# Substitutions in a nanobody directed at an agglutinin domain-containing protein

Target, an agglutinin domain-containing protein from Pseudidiomarina aestuarii: MEFLPKTIAYEGKTYSIHHLHPTNWVLKLSCGKEIKAFIQFRSHCYTDSKPPASREALLLYDLDGNARYFCTKRYRLSRRLKSWFLNWSGEICFLSPTERGHQHWIVVESDEGEQVKVVFKITPNIKDDEGVMIVVKTVHAYEWTKPPIYPDDDHLPFSVLVKGTAERQKPVPRKNRGGV

Starting nanobody: QVQLQESGGGLVQAGGSLRLSCAASGHTFSISTMGWFRQAPGKEREFVGAITWSIGSASYADSVKDRFTISRDNAKNTVYLEMNNLKPEDTAVYYCAAKLVRGRFVNQPDRYDYWGQGTQVTVSS

A model of the two together, with the target as the first chain:
């Protein structure tokens, strides 16, 4: 778990981080089922690895001790994370392997028309037999081709991922990548 | 790539009904939202309604909300616009459009990635 500050002072303004502190959401699936989710966020949701080109650089450190810089664009996007997740029951999630399993990602459109990539991990909640834990790792602008072309990677609907995780089942790979 | 083909346009008397179809082909799994738009002569393209691909949740412009219904047939990768109680002001070329990236503003034409060729609907008085 990464412990995030309550606020960040930057360029004479105070940015509240309260929307990125651990919380509980209720995810309503398309089948009508409701799943409790314990949500945690990483500091990459409001920081970038590169300092801003023409603005003040505010140095921060992530959970692993890597240098990061406060990013006002990511901060703005991070304020949409709750509404996005609560409305994602039918969205397609992609899988990427990691050292300890898989992380998932979805692309959404911001209100400003930006393509935004959200990366997260989801696991069963050991303290809630019917619940899940979600760690939102990052949110950032992501430039696909115009028009977008989705990769031919493994994918499944978010609702299927959430339900399967709550039932302690492994994600099911896409079955039609060249056959049954 | 996604290809869209509208059908079902034509001439109908005021008070009548018409159903438009939009068949999607190609990489249809990538579609997030299907929209219906219309354009009357001398006017800008206008939002009619939209439906989410996976859930089937529909939204409508206020001018058509109680008269038009959008539905989806998943097996045929087709969306429908059922228009009832048609009025002369509904006369327009009707377009379907596909939006690949989920977004809140489904009523803005520039947020859509692929478009059909359009089908003419004419409502006589």
């Amino acid at each position: 778990m990464e412990f995030l500050p309550k606020t960040i002072a930057y360029e004479g303004k105070t940015y509240s981080i309260h929307h990125l502190h651990p919380t509980n959401w209720v995810l309503k699936l398309s089948c009508g089922k409701e799943i409790k989710a314990f949500i945690q966020f990483r500091s990459h949701c409001y920081t970038d690895s590169k300092p801003p080109a023409s603005r003040e650089a505010l140095l921060l450190y992530d959970l692993d001790g890597n240098a990061r810089y406060f990013c006002t664009k990511r901060y703005r996007l991070s304020r949409r994370l709750k509404s996005w997740f609560l409305n994602w029951s039918g969205e397609i999630c992609f899988l990427s392997p990691t050292e300890r399993g898989h992380q998932h990602w979805i692309v959404v459109e911001s209100d400003e028309g930006e393509q935004v990539k959200v990366v997260f991990k989801i696991t069963p909640n050991i303290k809630d037999d019917e619940g899940v834990m979600i760690v939102v790792k990052t949110v950032h602008a992501y430039e696909w081709t115009k028009p977008p072309i989705y990769p031919d990677d493994d994918h499944l609907p978010f609702s299927v991922l959430v339900k399967g995780t709550a039932e302690r089942q492994k994600p099911v790979p896409r079955k039609n990548r060249g056959g049954v | 790539q996604v290809q869209l083909q509208e059908s079902g346009g034509g001439l109908v008397q005021a008070g009548g009904s018409l159903r438009l179809s939009c068949a999607a082909s190609g990489h249809t799994f990538s579609i997030s939202t299907m929209g219906w738009f219309r354009q009357a002569p001398g006017k800008e393209r206008e939002f009619v309604g939209a439906i989410t691909w996976s859930i089937g949740s529909a939204s409508y412009a206020d001018s058509v909300k109680d008269r038009f219904t959008i539905s989806r047939d998943n097996a045929k990768n087709t969306v429908y616009l059922e228009m009832n109680n048609l009025k002369p002001e509904d006369t327009a070329v009707y377009y379907c459009a596909a939006k690949l990236v989920r977004g809140r503003f489904v009523n803005q034409p520039d947020r859509y990635d692929y478009w059909g060729q359009g089908t003419q609907v004419t409502v006589s008085s």

The site comprised the target's Val107–Gln115 strand-and-loop segment, flanked by Gly90–Glu91 and Pro147–His155. The nanobody's third binding loop, CDR3, supplied most contacts, assisted by CDR1 and CDR2. All structures and binding effects were computed, not measured. Numbering is sequential along each chain. Each variant carried nanobody substitutions and was compared with its parent sequence, the best design so far.

(1) Arg104Lys left predicted binding essentially unchanged. In CDR3, lysine kept the salt bridge to target Asp111 and avoided arginine's close approach to the like-charged target Arg80. That relief brought no evident gain, and arginine was retained.

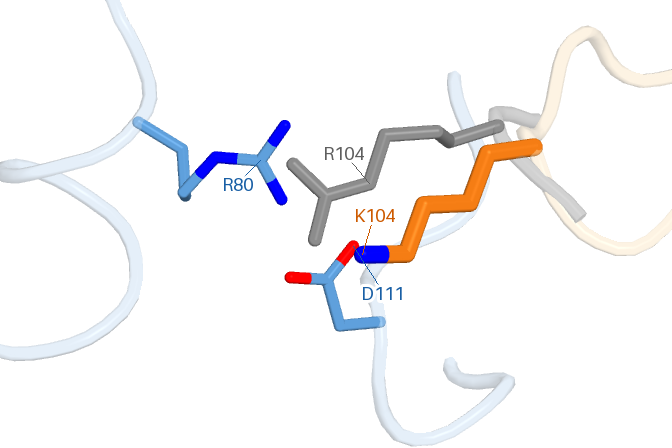
Arg104Lys near target Arg80 and Asp111, with the old side chain gray, the new orange and target residues blue. Here and below, any dashes link polar atoms that lie close in one sampled model; a bond that most other predictions lack is treated as absent in the text.

(2) The predicted effect of Arg102Thr/Phe105Leu was a large reduction in binding. In the parent's CDR3, Arg102 formed a salt bridge with target Glu91, and Phe105 rested against target Asp111. The variant could not be placed reliably, and either substitution may have been responsible.

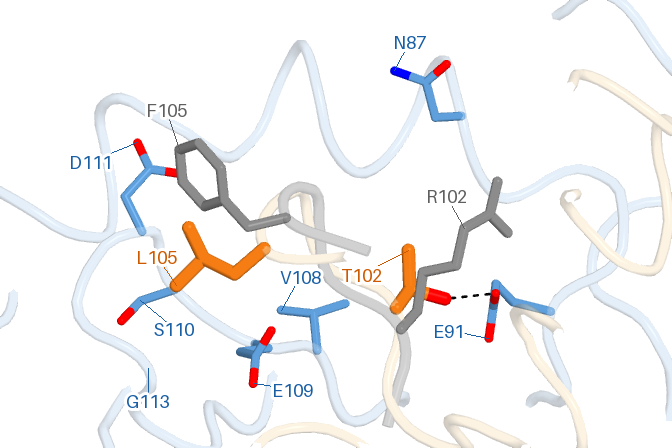
Arg102Thr/Phe105Leu with target Glu91, Glu109 and Asp111.

(3) The Ser30Leu variant was predicted to bind worse. Ser30 in CDR1 had lain against target Tyr150, whereas the variant had no dependable binding geometry. A bulkier side chain may have fitted poorly beside that ring.

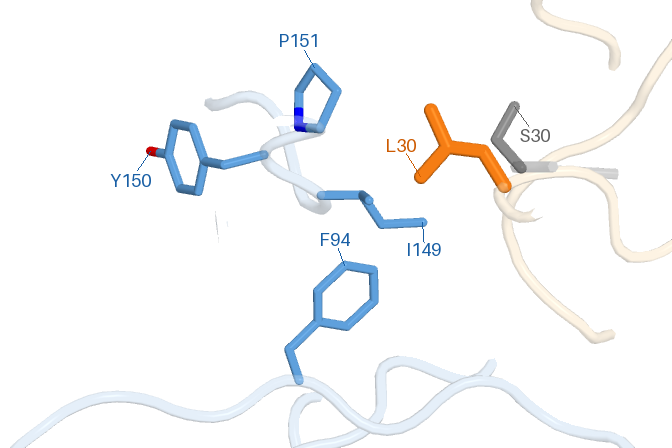
Ser30Leu beside target Ile149, Tyr150 and Pro151.

(4) For modelled binding, Ser54Arg/Ile55Val was beneficial, and the variant became the parent sequence. In CDR2, Ser54 had contacted only target Gly90. Arginine kept that contact, hydrogen-bonded to the glycine's backbone and reached target Ile92. Val55 grazed target Gly90, where Ile55 had made no steady contact. Arginine's reach probably helped, although neither substitution was tested alone.

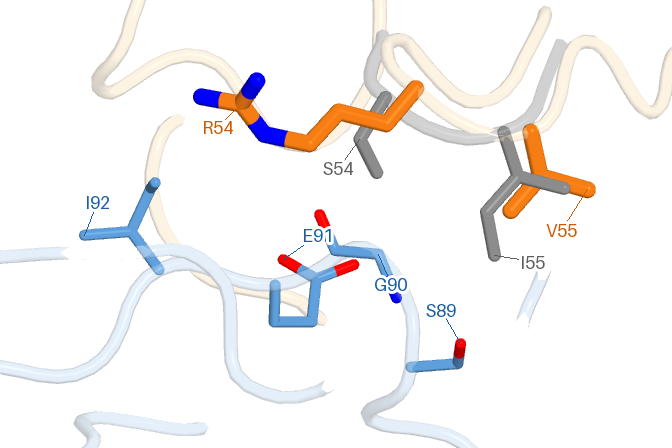
Ser54Arg/Ile55Val with target Gly90, Glu91 and Ile92.

(5) Phe29Leu appeared to impair predicted binding severely. The CDR1 phenylalanine had packed against target Tyr150 and His155, and no reliable complex emerged with leucine. Hydrophobicity alone seemed insufficient beside these aromatic residues.

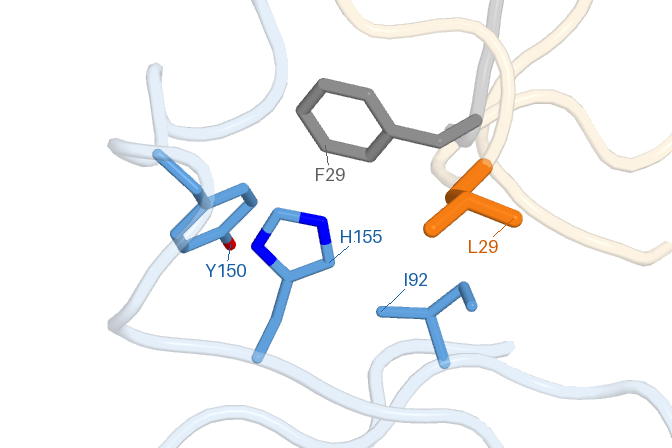
Phe29Leu near target Ile92, Tyr150 and His155.

(6) Arg102Pro strengthened predicted binding and was carried forward. Proline gave up the salt bridge to target Glu91 but still lay against that residue and kept the backbone hydrogen bond with target Glu109. Nanobody Phe29 also lost contact with target Tyr150. The contacts did not explain the gain; proline's restricted backbone may have steadied CDR3 in a suitable shape.

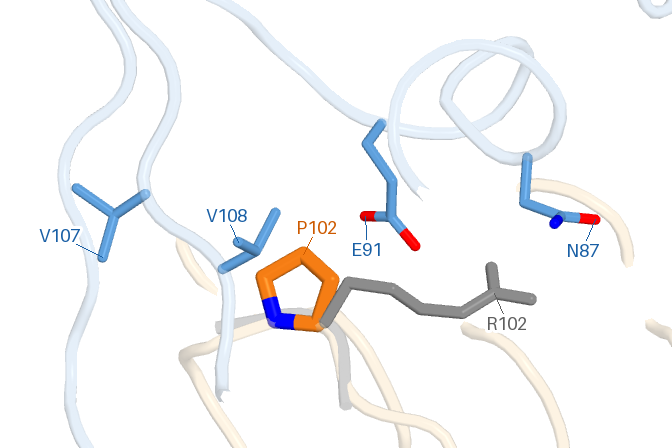
Arg102Pro with target Glu91, Val107 and Val108.

(7) The computed effect of Phe29Ser on binding was a steep reduction. Nanobody Phe29 now sat against target Ile92 and His155, a surface that small, polar serine probably could not cover. The variant's position on the target was uncertain.

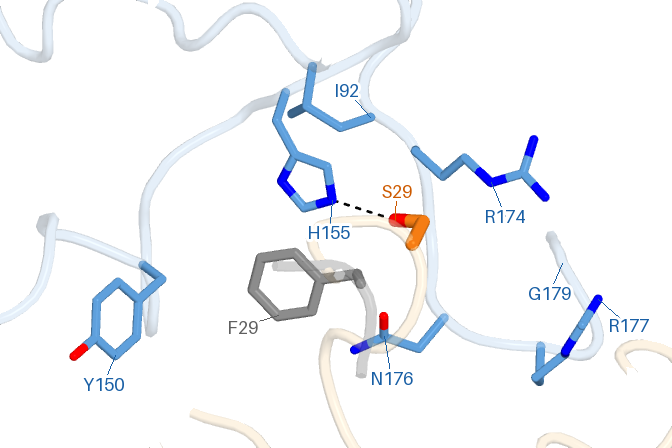
Phe29Ser beside target Ile92, Tyr150 and His155.

(8) The Leu100Gly/Pro102Asp variant was predicted to bind far worse, with no well-defined placement. In the parent's CDR3, Leu100 only brushed target Pro147, while Pro102 met target Glu91 and Glu109. Both substitutions could have loosened the loop, and aspartate may have been repelled by those glutamates.

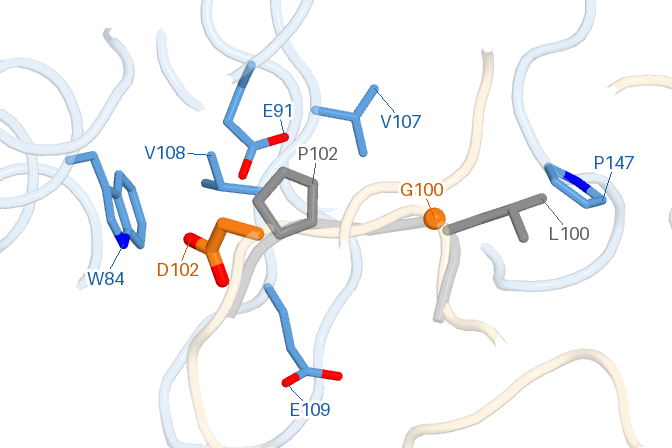
Leu100Gly/Pro102Asp overlaid on the parent's pose, with target Glu91, Glu109 and Pro147.

(9) For predicted binding, Asn107Asp/Tyr114Leu was beneficial, and both CDR3 substitutions entered the parent sequence. Leu114 packed against target Pro147, which tyrosine had only skimmed in the parent, suggesting a better nonpolar fit. Nanobody position 107 made no steady target contact before or after, but an indirect contribution could not be excluded.

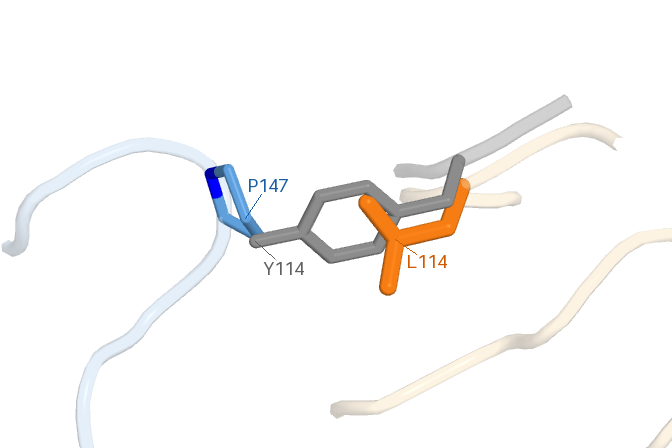
Tyr114Leu beside target Pro147.

(10) Phe29Ser/Asp110Gln appeared to impair modelled binding greatly, leaving no trustworthy complex. Asp110 in CDR3 had no steady target contact. Removing the nanobody's ring from target Ile92 and His155 was the likelier cause, given the result for Phe29Ser alone.

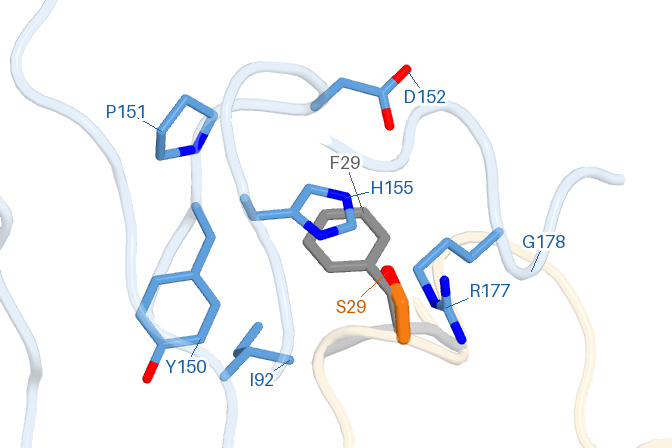
Phe29Ser overlaid on the parent's pose, with target Ile92, Tyr150 and His155.

(11) Ser30Ile/Arg104Lys weakened predicted binding. Isoleucine preserved serine's contact with target Tyr150, but this time lysine lost the salt bridge to target Asp111 and scarcely reached it. Either that loss or the added bulk at nanobody position 30 could have accounted for the decline.

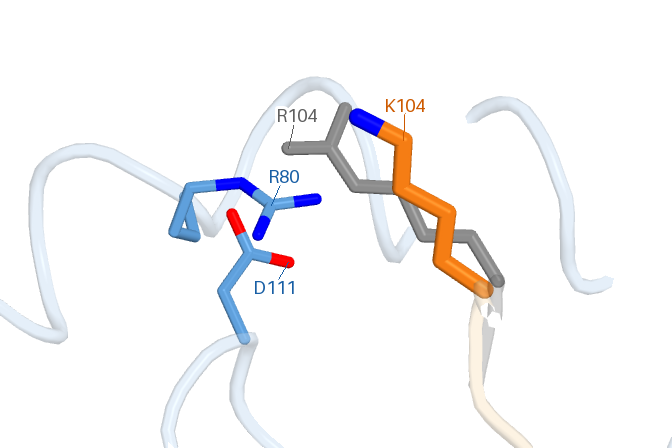
Arg104Lys with target Arg80 and Asp111.

(12) The predicted effect of Phe29Ser/Arg104Lys was a large reduction in binding, and the bound arrangement was unresolved. Since Arg104Lys alone had been neutral in an earlier parent, the result again pointed to lost packing between nanobody Phe29 and target Ile92 and His155.

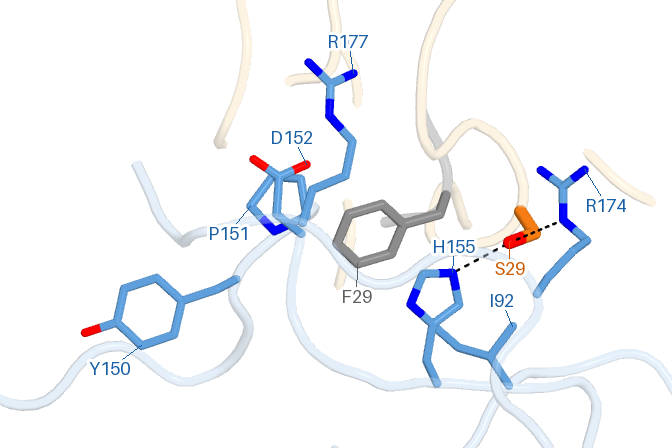
Phe29Ser near target Ile92, Tyr150 and His155.

(13) The Phe29Trp/Val101Trp variant was predicted to bind far worse and could not be positioned with confidence. Val101 in CDR3 had nestled among target Val107, Val108, Glu109, Gln115 and Pro148. Tryptophan was plausibly too large there, or in place of nanobody Phe29 against target Ile92 and His155, or both.

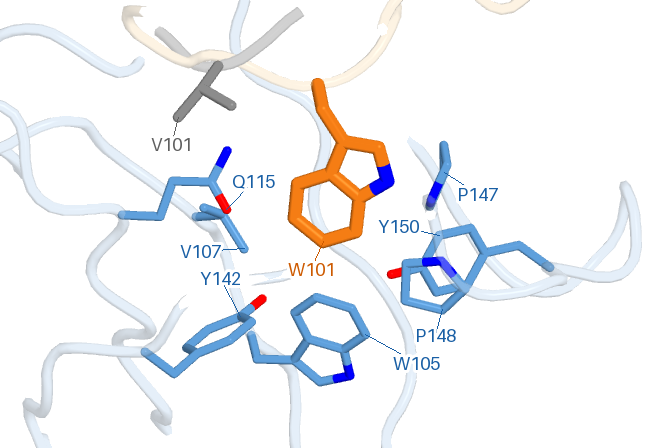
Val101Trp among target Val107, Gln115 and Pro148.

(14) For computed binding, Ser30Met/Pro102Ala was harmful. Methionine still met target Tyr150, and alanine kept both the contact with target Glu91 and the backbone bond to target Glu109, so the contacts offered no explanation. Extra bulk in CDR1 or lost rigidity in CDR3 would have been consistent with earlier variants.

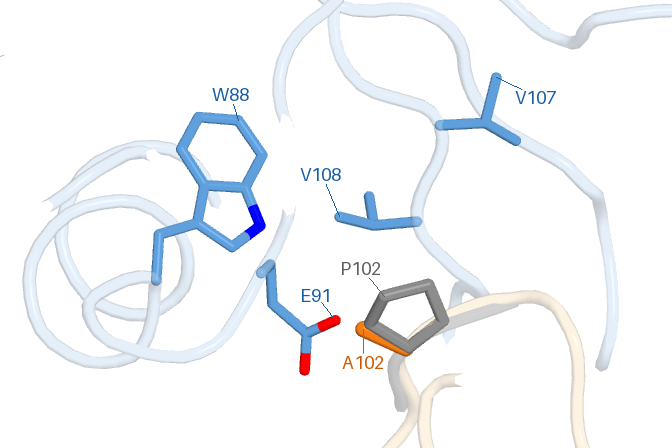
Pro102Ala with target Glu91, Val107 and Val108.

(15) Arg54Tyr appeared to impair predicted binding severely. In this parent, nanobody Arg54 formed a salt bridge with target Glu91, besides hydrogen-bonding to target Gly90 and packing against target Gly90 and Ile92. The variant gave no reliable complex, perhaps because tyrosine lacked arginine's charge and flexible reach.

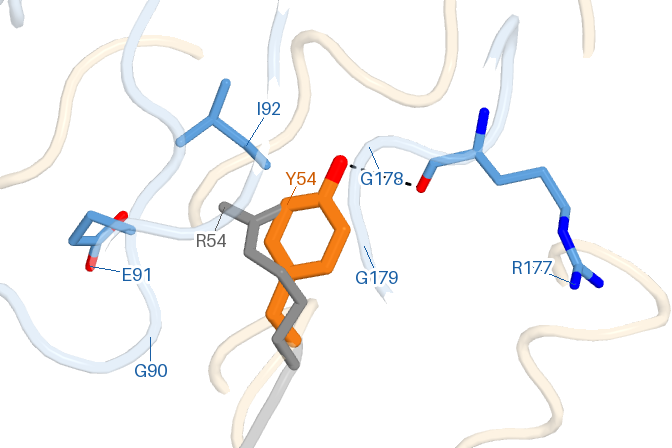
Arg54Tyr beside target Gly90, Glu91 and Ile92.

The best design carried Ser54Arg/Ile55Val/Arg102Pro/Asn107Asp/Tyr114Leu. It was predicted to bind far better than the starting nanobody, with moderate confidence in the modelled interface.

Final sequence: QVQLQESGGGLVQAGGSLRLSCAASGHTFSISTMGWFRQAPGKEREFVGAITWRVGSASYADSVKDRFTISRDNAKNTVYLEMNNLKPEDTAVYYCAAKLVPGRFVDQPDRYDLWGQGTQVTVSS

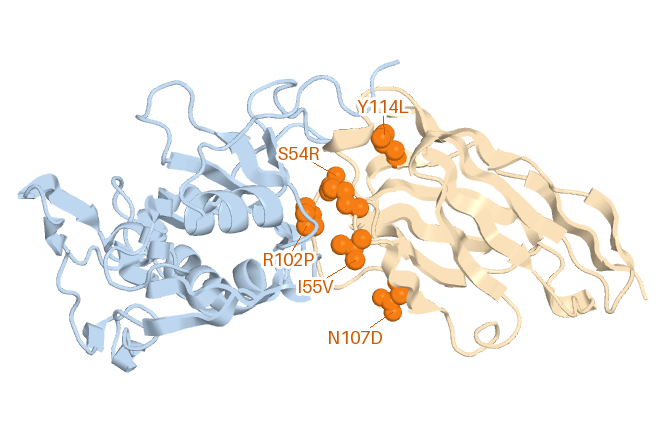
The final complex, with the target pale blue, the nanobody pale orange and side chains differing from the start as orange spheres.

Overall, the predictions favored a CDR3 with compact residues at its center: Val101 against the target's Val107–Glu109 strand, and Pro102 bonded to its backbone. Around them, nanobody Lys99 and Arg111 paired with target Glu109, and nanobody Arg104 with target Asp111, although the first two were never varied. On the flanks, the favored nanobody residues were aromatic Phe29 against target Ile92 and His155, small Ser30 beside target Tyr150, and long, positive Arg54 along target Gly90–Ile92. Nonpolar nanobody Leu114 probably suited target Pro147.

The predictions argued against leucine or serine at nanobody position 29, bulky residues at 30 and tyrosine at 54. On the weaker evidence of paired substitutions, they also disfavored glycine at 100, tryptophan at 29 or 101, and threonine, aspartate or alanine at 102.